Substitutions in a minibinder against DNA polymerase III subunit chi

The target is DNA polymerase III subunit chi from Comamonadaceae.

Target sequence: MTDIVFHFNATERLTYVCRLLRKAVMTSAQVVVTGSREQLCELDSALWTFSPIDFVPHCDSDADSNLVKKSPVILATSLQELPFSSILLNLSSSIPDGFKQFGRVIEVVSLDEAEKKQARARWKRYSDMGMNMMSHDVGVLCA

Starting binder sequence: SERERRRRKREIVREIFEEFVEEVREKYGIEMTERELRIMYRAFLRYPGNSREILEAWKEVYIANWPKIRELRRRREAAQ

Here is the predicted structure of the unmutated complex.
Amino acid sequence: MTDIVFHFNATERLTYVCRLLRKAVMTSAQVVVTGSREQLCELDSALWTFSPIDFVPHCDSDADSNLVKKSPVILATSLQELPFSSILLNLSSSIPDGFKQFGRVIEVVSLDEAEKKQARARWKRYSDMGMNMMSHDVGVLCA
Amino acid sequence: SERERRRRKREIVREIFEEFVEEVREKYGIEMTERELRIMYRAFLRYPGNSREILEAWKEVYIANWPKIRELRRRREAAQ
């Protein structure tokens, strides 16, 4: 059974994603992030630069297999042939093929109306599939 | 004990960090600045475990990406 967790009302979606990934690394979790190549390129740069005092180590899924296996964050356009991971973070507007292989899927939704509309469609589809749905208002979320 | 675990981690991190600095110099011909050294030492310390194997993997990630990390951060600073 896969848990689907929506984080909504993120005023700066990319920055919020970076903070989530840093927190996951700090708890020794491994996270796969999926999205378009363009979204992943933006995230790659942000993960190296968003904090003045540290950064989030990560690699592309096309990197050496031993490195991918040990990397705390893996950026992937496709979920095929990935090492086991318990958490998926979805940047795409669609539900990623293969999401059921993960114990948890994280969705992050900004205040943008087009993103909200697409997210409501994904929520309904996840719910119709019988997934366990959870949500968090970003403004209430505590560390 | 938690105190002993933290001490063991610092010992491992120091060794891995020194290797990282030398390998960056050897691979890229780059001498890291004092600021870069402090950021990287902190990055290794923030890893929550003390497994040498995992810290070695993070070292490999940082080495592979170091020229890109350096350029991106320099651009960010120049834009301030």

All structures and binding effects described here are computed rather than measured.

Step 1 makes two substitutions in the binder, M40→Q in helix 2 and L72→M in helix 3. M40 rests against target F55, and L72 against target S45 and W48. Together they probably impair binding severely. Both new side chains keep those neighbors, and M72 also reaches target T49, but binder R73 loses its hydrogen bonds to the target backbone. That loss may matter, as may placing a polar amide beside an aromatic ring. The starting design remains the current lead.

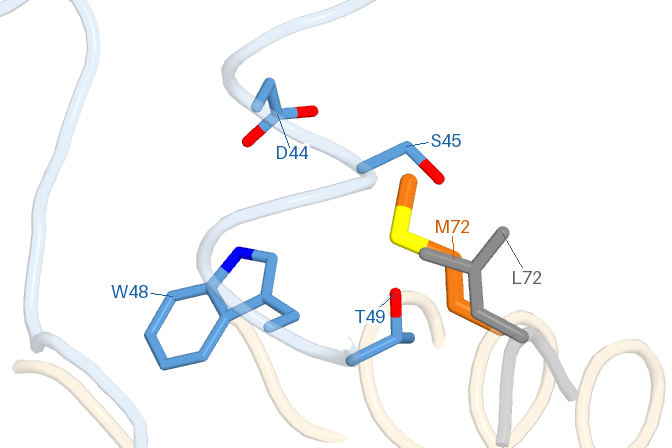
L72→M near target D44, S45, W48 and T49, with the old side chain in gray, the new one in orange and target residues in blue. In every panel, a dashed line is a polar contact in that particular model; some don't hold up in repeat predictions, and the text doesn't count them.

Step 2 tests R46→F in helix 2, where the arginine touches target M26 and forms a salt bridge with target D54. Once it is introduced, the predicted interaction persists essentially unaltered. The ring gives up the salt bridge and lies against target R22, V25 and M26, so nonpolar contact may offset the lost charge pair. The substitution is not kept.

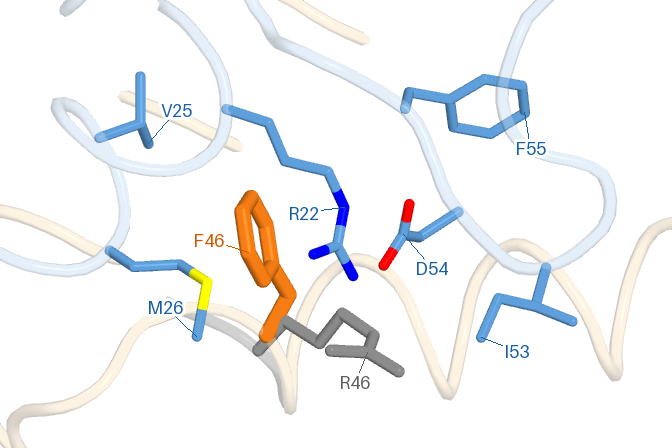
R46→F among target R22, V25, M26, I53, D54 and F55.

Step 3 makes R42→M, replacing a helix 2 arginine that leans on target I53. Of the current lead and the variant, the better predicted binder is the variant. The methionine only grazes I53, while binder R46 now contacts it, and binder R73 loses its bond to the backbone of target P52. These shifts do not clearly explain the gain, though removing a charge beside a hydrophobic residue may help. R42→M is carried forward.

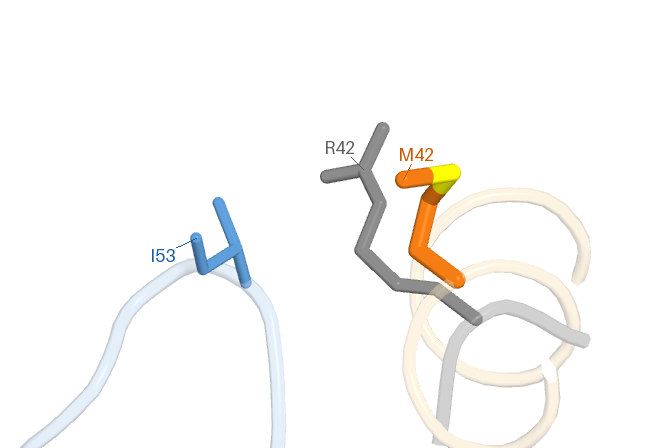
R42→M beside target I53.

Step 4 combines K9→A, M40→Q and W58→Y. Binder K9, in helix 1, has no lasting contact with the target, M40 touches target F55, and W58, in helix 3, covers target V25 and P57. The combination probably weakens binding greatly. Y58 keeps its neighbors and adds target P72, but binder Q40 and A43 both lose F55. M40→Q has now appeared in two poor variants, which casts suspicion on it without isolating it.

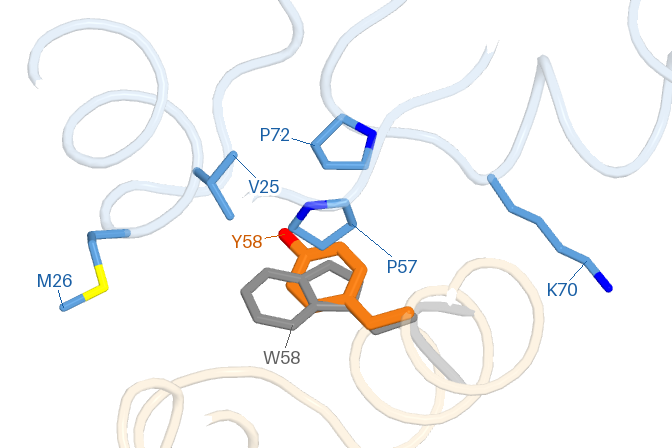
W58→Y among target V25, M26, P57, K70 and P72.

Step 5 introduces G49→D in the loop between helices 2 and 3, with I54→E and A57→S in helix 3. Of the old residues, only A57 has a regular partner, target K70. With these substitutions, the modelled interaction strengthens. Binder E54 forms a hydrogen bond to target S28, S57 stays against K70, and D49 remains out of contact. Binder N50 also gains hydrogen bonds to S28 and the backbone of target V25. This polar network plausibly accounts for the gain, although no single substitution can be credited. All three enter the current lead.

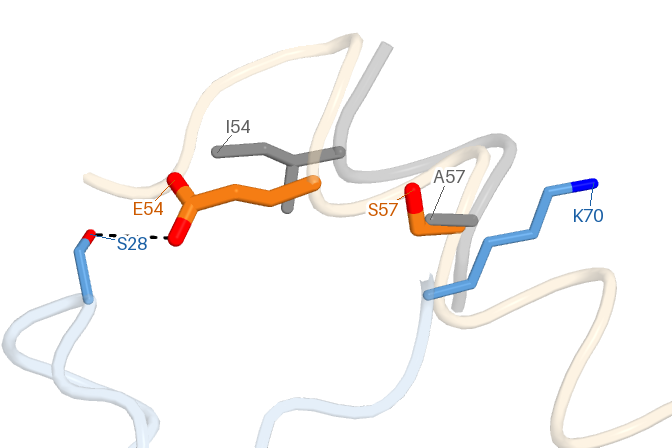
A57→S and I54→E with target S28 and K70.

Step 6 tests R75→A at a helix 3 position that does not engage the target. Between the current lead and this variant, neither is predicted to bind better. The alanine is likewise out of contact, which probably explains the tolerance. Neighboring binder R76 gains a hydrogen bond to target T49 without evident benefit, and the current lead stands.

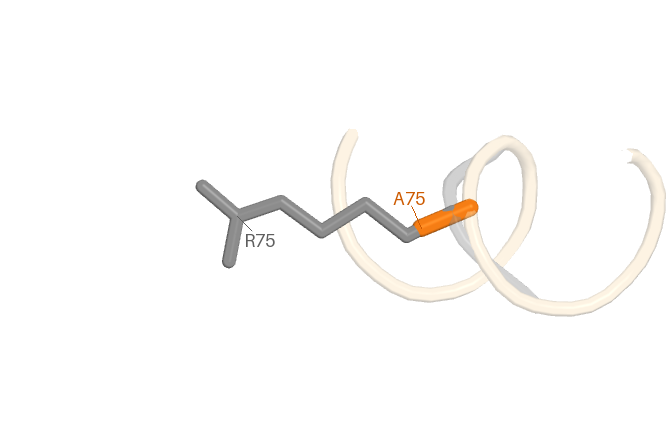
R75→A, with no target residue close enough to be drawn.

Step 7 makes Y62→V in helix 3, where the tyrosine spans target W48, F55 and P57. This probably impairs binding. Valine reaches only F55, and binder I39, I69 and R73 all lose contact with that ring. A new salt bridge between binder E60 and target K70 does not make up the difference. The tyrosine appears both to fill this hydrophobic patch and to support the contacts around it, and it is retained.

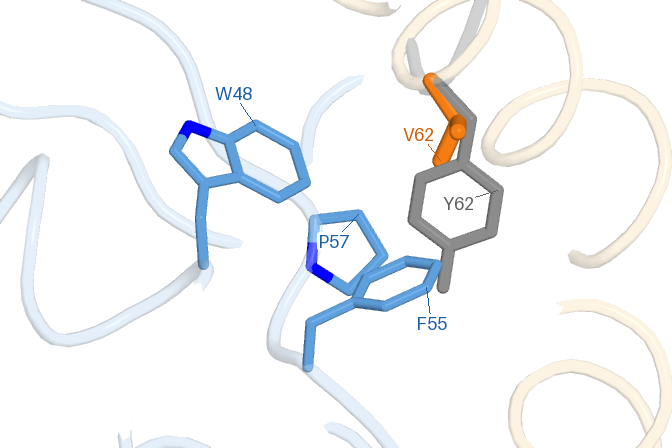
Y62→V facing target W48, F55 and P57.

Step 8 combines M42→F, Y62→W and R73→V. Binder M42 brushes target I53, and Y62 occupies the patch just described. R73, in helix 3, touches target F55 and donates hydrogen bonds to the backbone of target W48, S51 and P52. Once all three are replaced, the predicted interaction weakens. F42 makes no contact, W62 bonds to the F55 backbone but loses W48, and V73 only skims F55. A valine side chain cannot donate hydrogen bonds, a likely cost, though the other substitutions may contribute.

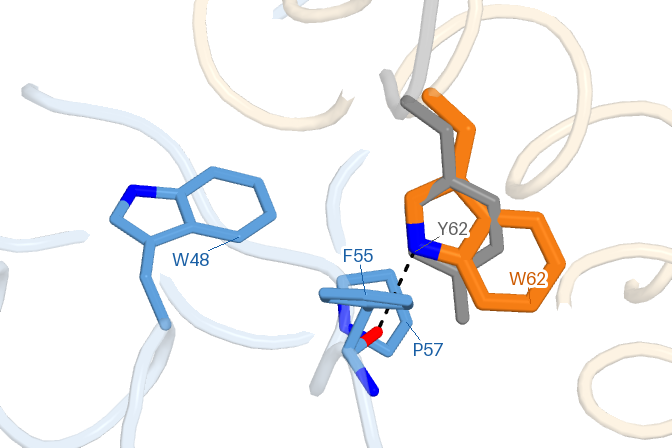
Y62→W facing target W48, F55 and P57.

Step 9 makes E54→H, A64→E and I69→V, all in helix 3. Binder E54 bonds to target S28, A64 touches target L67, and I69 lies against target W48 and F55. Of the two designs, the current lead is predicted to bind far better. V69 keeps both aromatic neighbors, but H54 and E64 disengage, and binder N50 loses its bonds to target V25 and S28. The damage may therefore come from the broken polar network and from offering a carboxylate to a leucine.

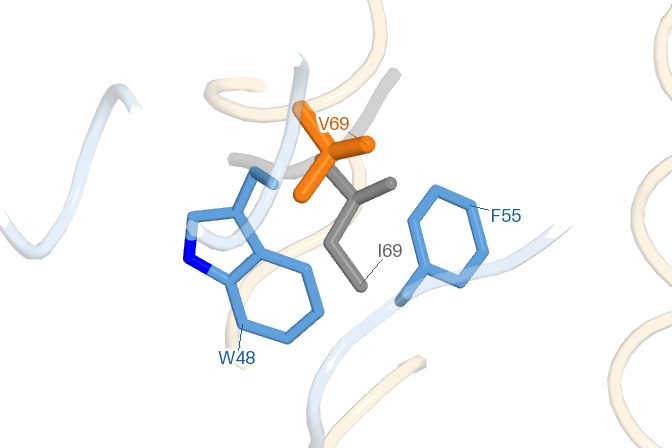
I69→V against target W48 and F55.

Step 10 introduces M42→P, A43→K and V61→A. In helix 2, M42 grazes target I53 and A43 sits against target D54 and F55. In helix 3, V61 nestles among target P57, H58, L67, K70 and S71. The set probably impairs binding drastically. The variant cannot be placed reliably on the target, so its contacts are unknown. Proline tends to disrupt a helix, lysine may crowd a tight site, and alanine may leave a cavity; any of these could be responsible.

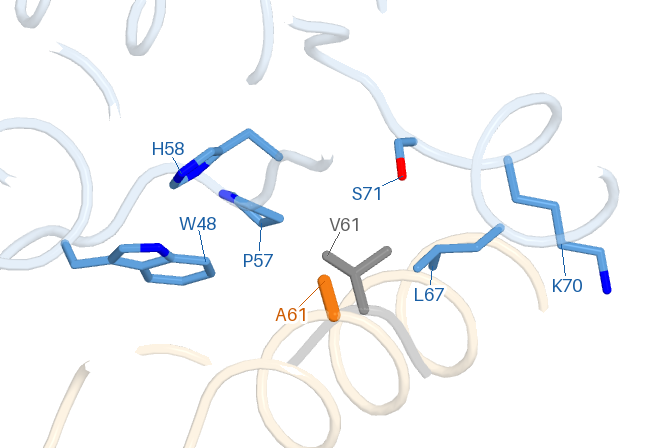
V61→A among target W48, P57, H58, L67, K70 and S71.

Step 11 makes Y62→A, K68→Y and L72→I along helix 3. Binder Y62 covers target W48, F55 and P57, K68 forms a salt bridge with target D44, and L72 touches target S45 and W48. With these in place, the computed interaction weakens sharply. Y68 hydrogen-bonds to D44 and meets W48, and I72 trades S45 for target T49. A62 touches nothing, and binder I39 and I69 again lose F55. The resemblance to step 7 suggests that the missing ring at position 62 is part of the cause.

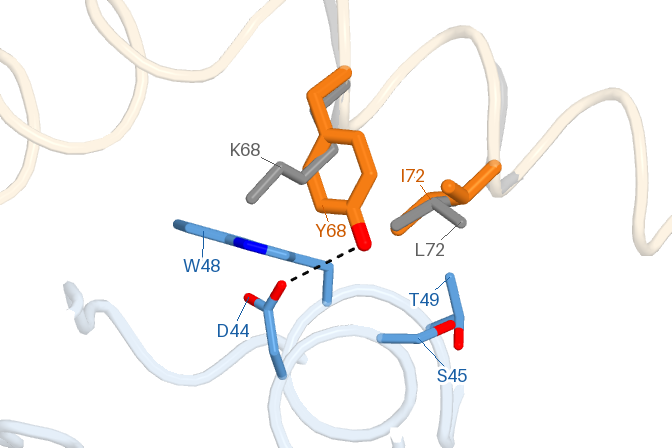
L72→I and K68→Y near target D44, S45, W48 and T49.

Step 12 combines M42→L, E54→R and Y62→E, replacing the binder's light contact with target I53, its bond to target S28 and its ring on the W48, F55 and P57 patch. The better predicted binder of the pair is the current lead. L42 is out of contact, and R54 still bonds to S28, although binder N50 loses its bond to target V25. E62 keeps only F55. A charged group seems a poor match for this nonpolar surface, but its effect is not isolated.

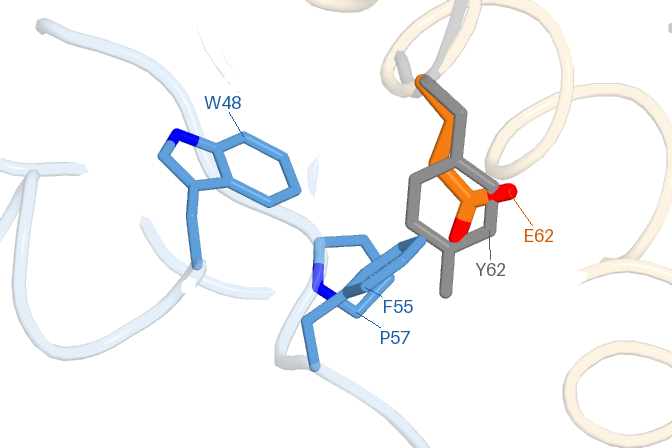
Y62→E facing target W48, F55 and P57.

Step 13 tests R46→Q. In the current lead, R46 touches target I53 and pairs with target D54, while lying close to the like charge of target R22. The substitution probably makes no difference to binding. Glutamine keeps contact with I53 and D54, shedding both the salt bridge and the repulsion, which may roughly cancel. As in step 2, the charge appears dispensable, but with no gain R46 stays.

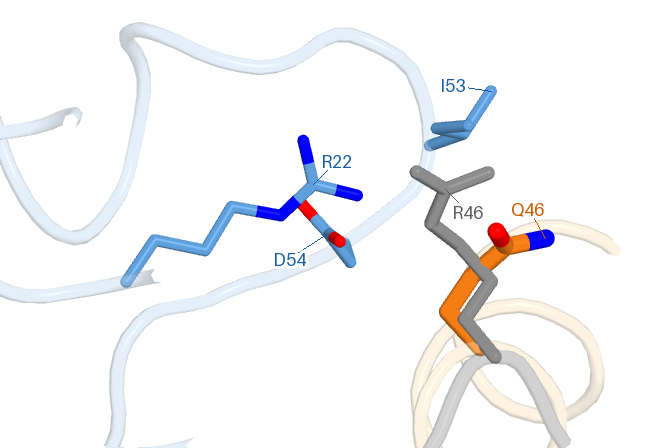
R46→Q near target R22, I53 and D54.

Step 14 pairs I39→A in helix 2 with Y47→F in the loop. Binder I39 rests on target F55, while Y47 touches target M26 and hydrogen-bonds to the F55 backbone. Once the pair is introduced, the predicted interaction strengthens. A39 still reaches F55, and F47 gives up the hydrogen bond but contacts both V25 and M26 of the target. Binder N50 gains a bond to the M26 backbone, and binder M42 settles against target I53. The trimmed side chains may let this region seat more closely. Both are carried forward.

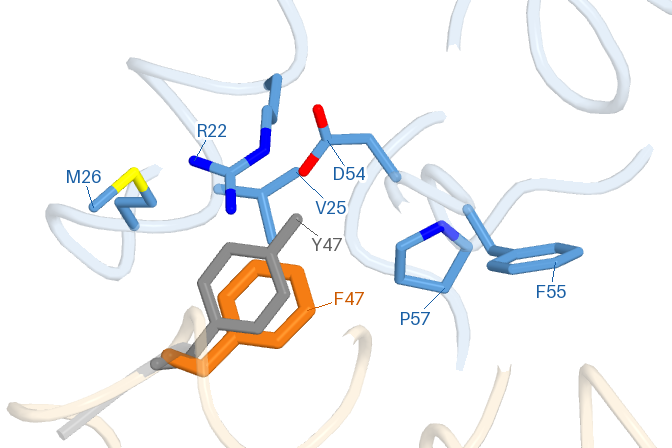
Y47→F among target R22, V25, M26, D54, F55 and P57.

Step 15 makes N50→I and L72→N. In the loop, N50 bonds to target S28 and the backbone of target V25 and M26, while L72 touches target S45 and W48. Compared with this variant, the current lead is expected to bind better. I50 makes only glancing contacts, and N72 loses W48. Each substitution appears to mismatch its site, one removing an amide from polar partners and the other bringing an amide to an aromatic surface.

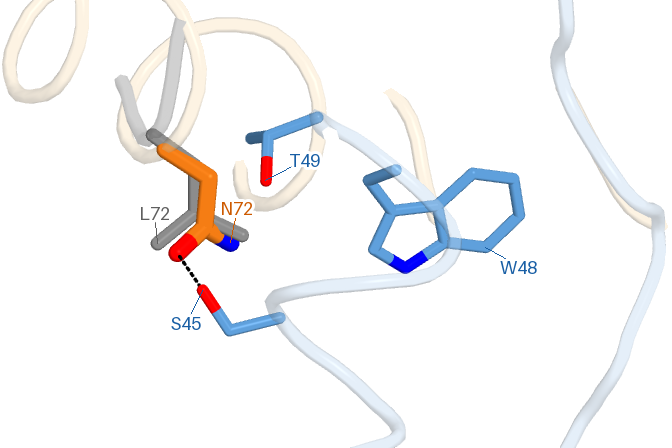
L72→N near target S45, W48 and T49.

Step 16 pairs N50→L with I69→V, again replacing the loop asparagine along with the isoleucine that lies on target W48 and F55. This probably impairs binding. V69 preserves both contacts, whereas L50 only brushes target V25 and S28, and binder F47 loses V25. Together with step 15, this suggests that a hydrophobic side chain cannot stand in for the hydrogen bonds of N50.

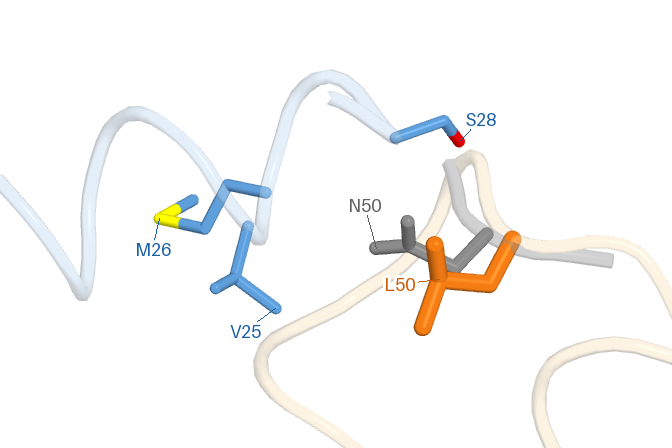
N50→L near target V25, M26 and S28.

Step 17 introduces E54→L, A64→G and L72→F, whose original residues meet target S28, target L67, and target S45 and W48, respectively. With all three present, the modelled interaction weakens greatly. F72 keeps its neighbors, but L54 cannot bond to S28 and G64 loses L67. Binder N50 also lets go of target V25 and M26. The loop network may depend on E54, and glycine may additionally destabilize helix 3.

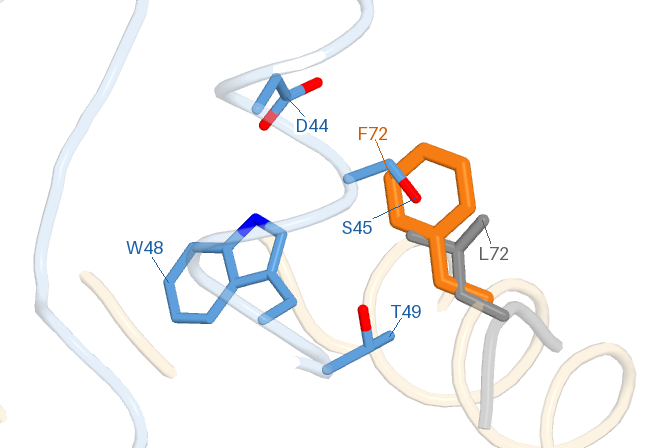
L72→F near target D44, S45, W48 and T49.

Step 18 combines F47→L with A64→L. Binder F47 covers target V25 and M26, and A64 touches target L67. Of the two designs, the current lead is by far the better predicted binder. Both leucines make only marginal contact, and binder N50 again loses its bonds to the target backbone. Hydrophobicity alone seems insufficient here: the flat ring may position the loop, and the site at 64 may suit only a methyl group.

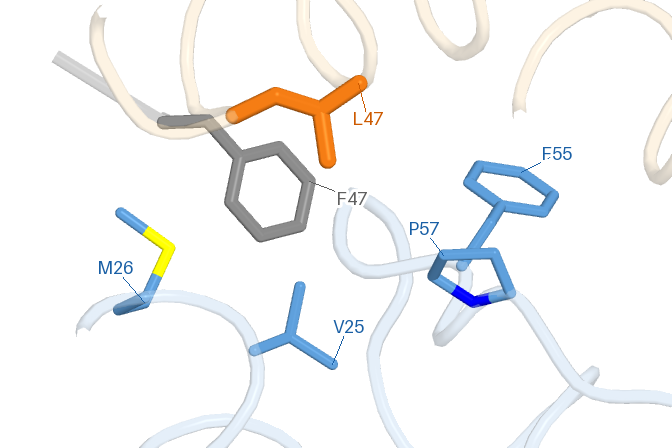
F47→L near target V25, M26, F55 and P57.

Step 19 makes A39→S, A64→L and R73→L. Binder A39 touches target F55, A64 touches target L67, and R73 lies on target P52 and F55 while bonding to the backbone of target W48, S51, P52 and D54. The combination probably impairs binding severely. L64 keeps L67, but S39 leaves F55, as does binder A43, and L73 retains only F55. Loss of the arginine's hydrogen bonds is a plausible contributor, as in step 8. The current lead is unchanged.

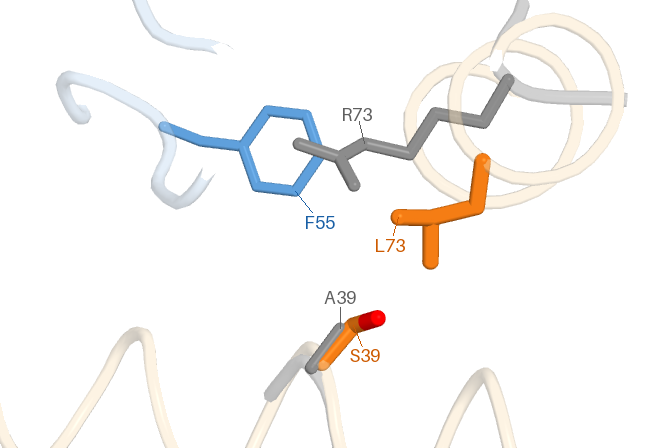
R73→L and A39→S near target F55, with the old binder laid onto the new pose.

The best design overall is the one from step 14, carrying I39→A, R42→M, Y47→F, G49→D, I54→E and A57→S. It is predicted to bind far better than the starting design, and its interface is modelled with confidence.

Final binder sequence: SERERRRRKREIVREIFEEFVEEVREKYGIEMTERELRAMYMAFLRFPDNSREELESWKEVYIANWPKIRELRRRREAAQ

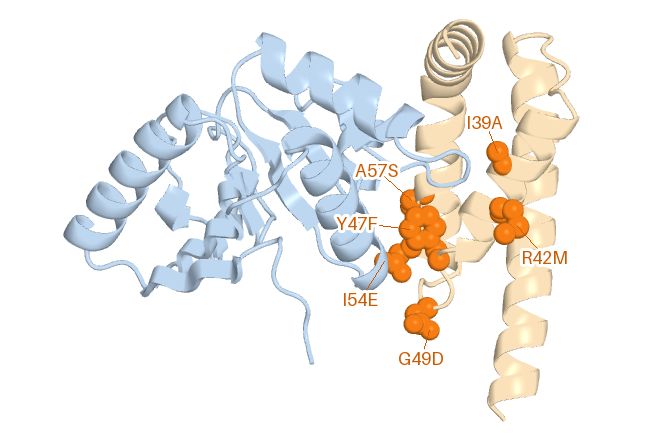
The whole final complex, with the target in pale blue, the binder in pale orange and side chains that differ from the start as orange spheres.

The predictions favor a binder that covers the hydrophobic surface of target W48, F55 and P57. Tyrosine at binder position 62 is central, flanked by W58, I69 and L72, with A39, M40 and A43 closing around F55. Valine at 61 and alanine at 64 fit beside target L67. On the polar side, the predictions favor arginine at 73 to bond to the target backbone, and asparagine at 50 with glutamate at 54 to engage target S28 and the backbone nearby. Phenylalanine at 47 suits target V25 and M26, and methionine is preferred to arginine at 42. Positions 46 and 75 tolerate the substitutions tried.

The predictions disfavor small or charged residues at 62, polar residues at 40 and 72, hydrophobic replacements at 50, 54 and 73, departures from alanine at 64, and proline within helix 2. Apart from Y62→V, these warnings come from combined substitutions, so the blame at any one position remains uncertain.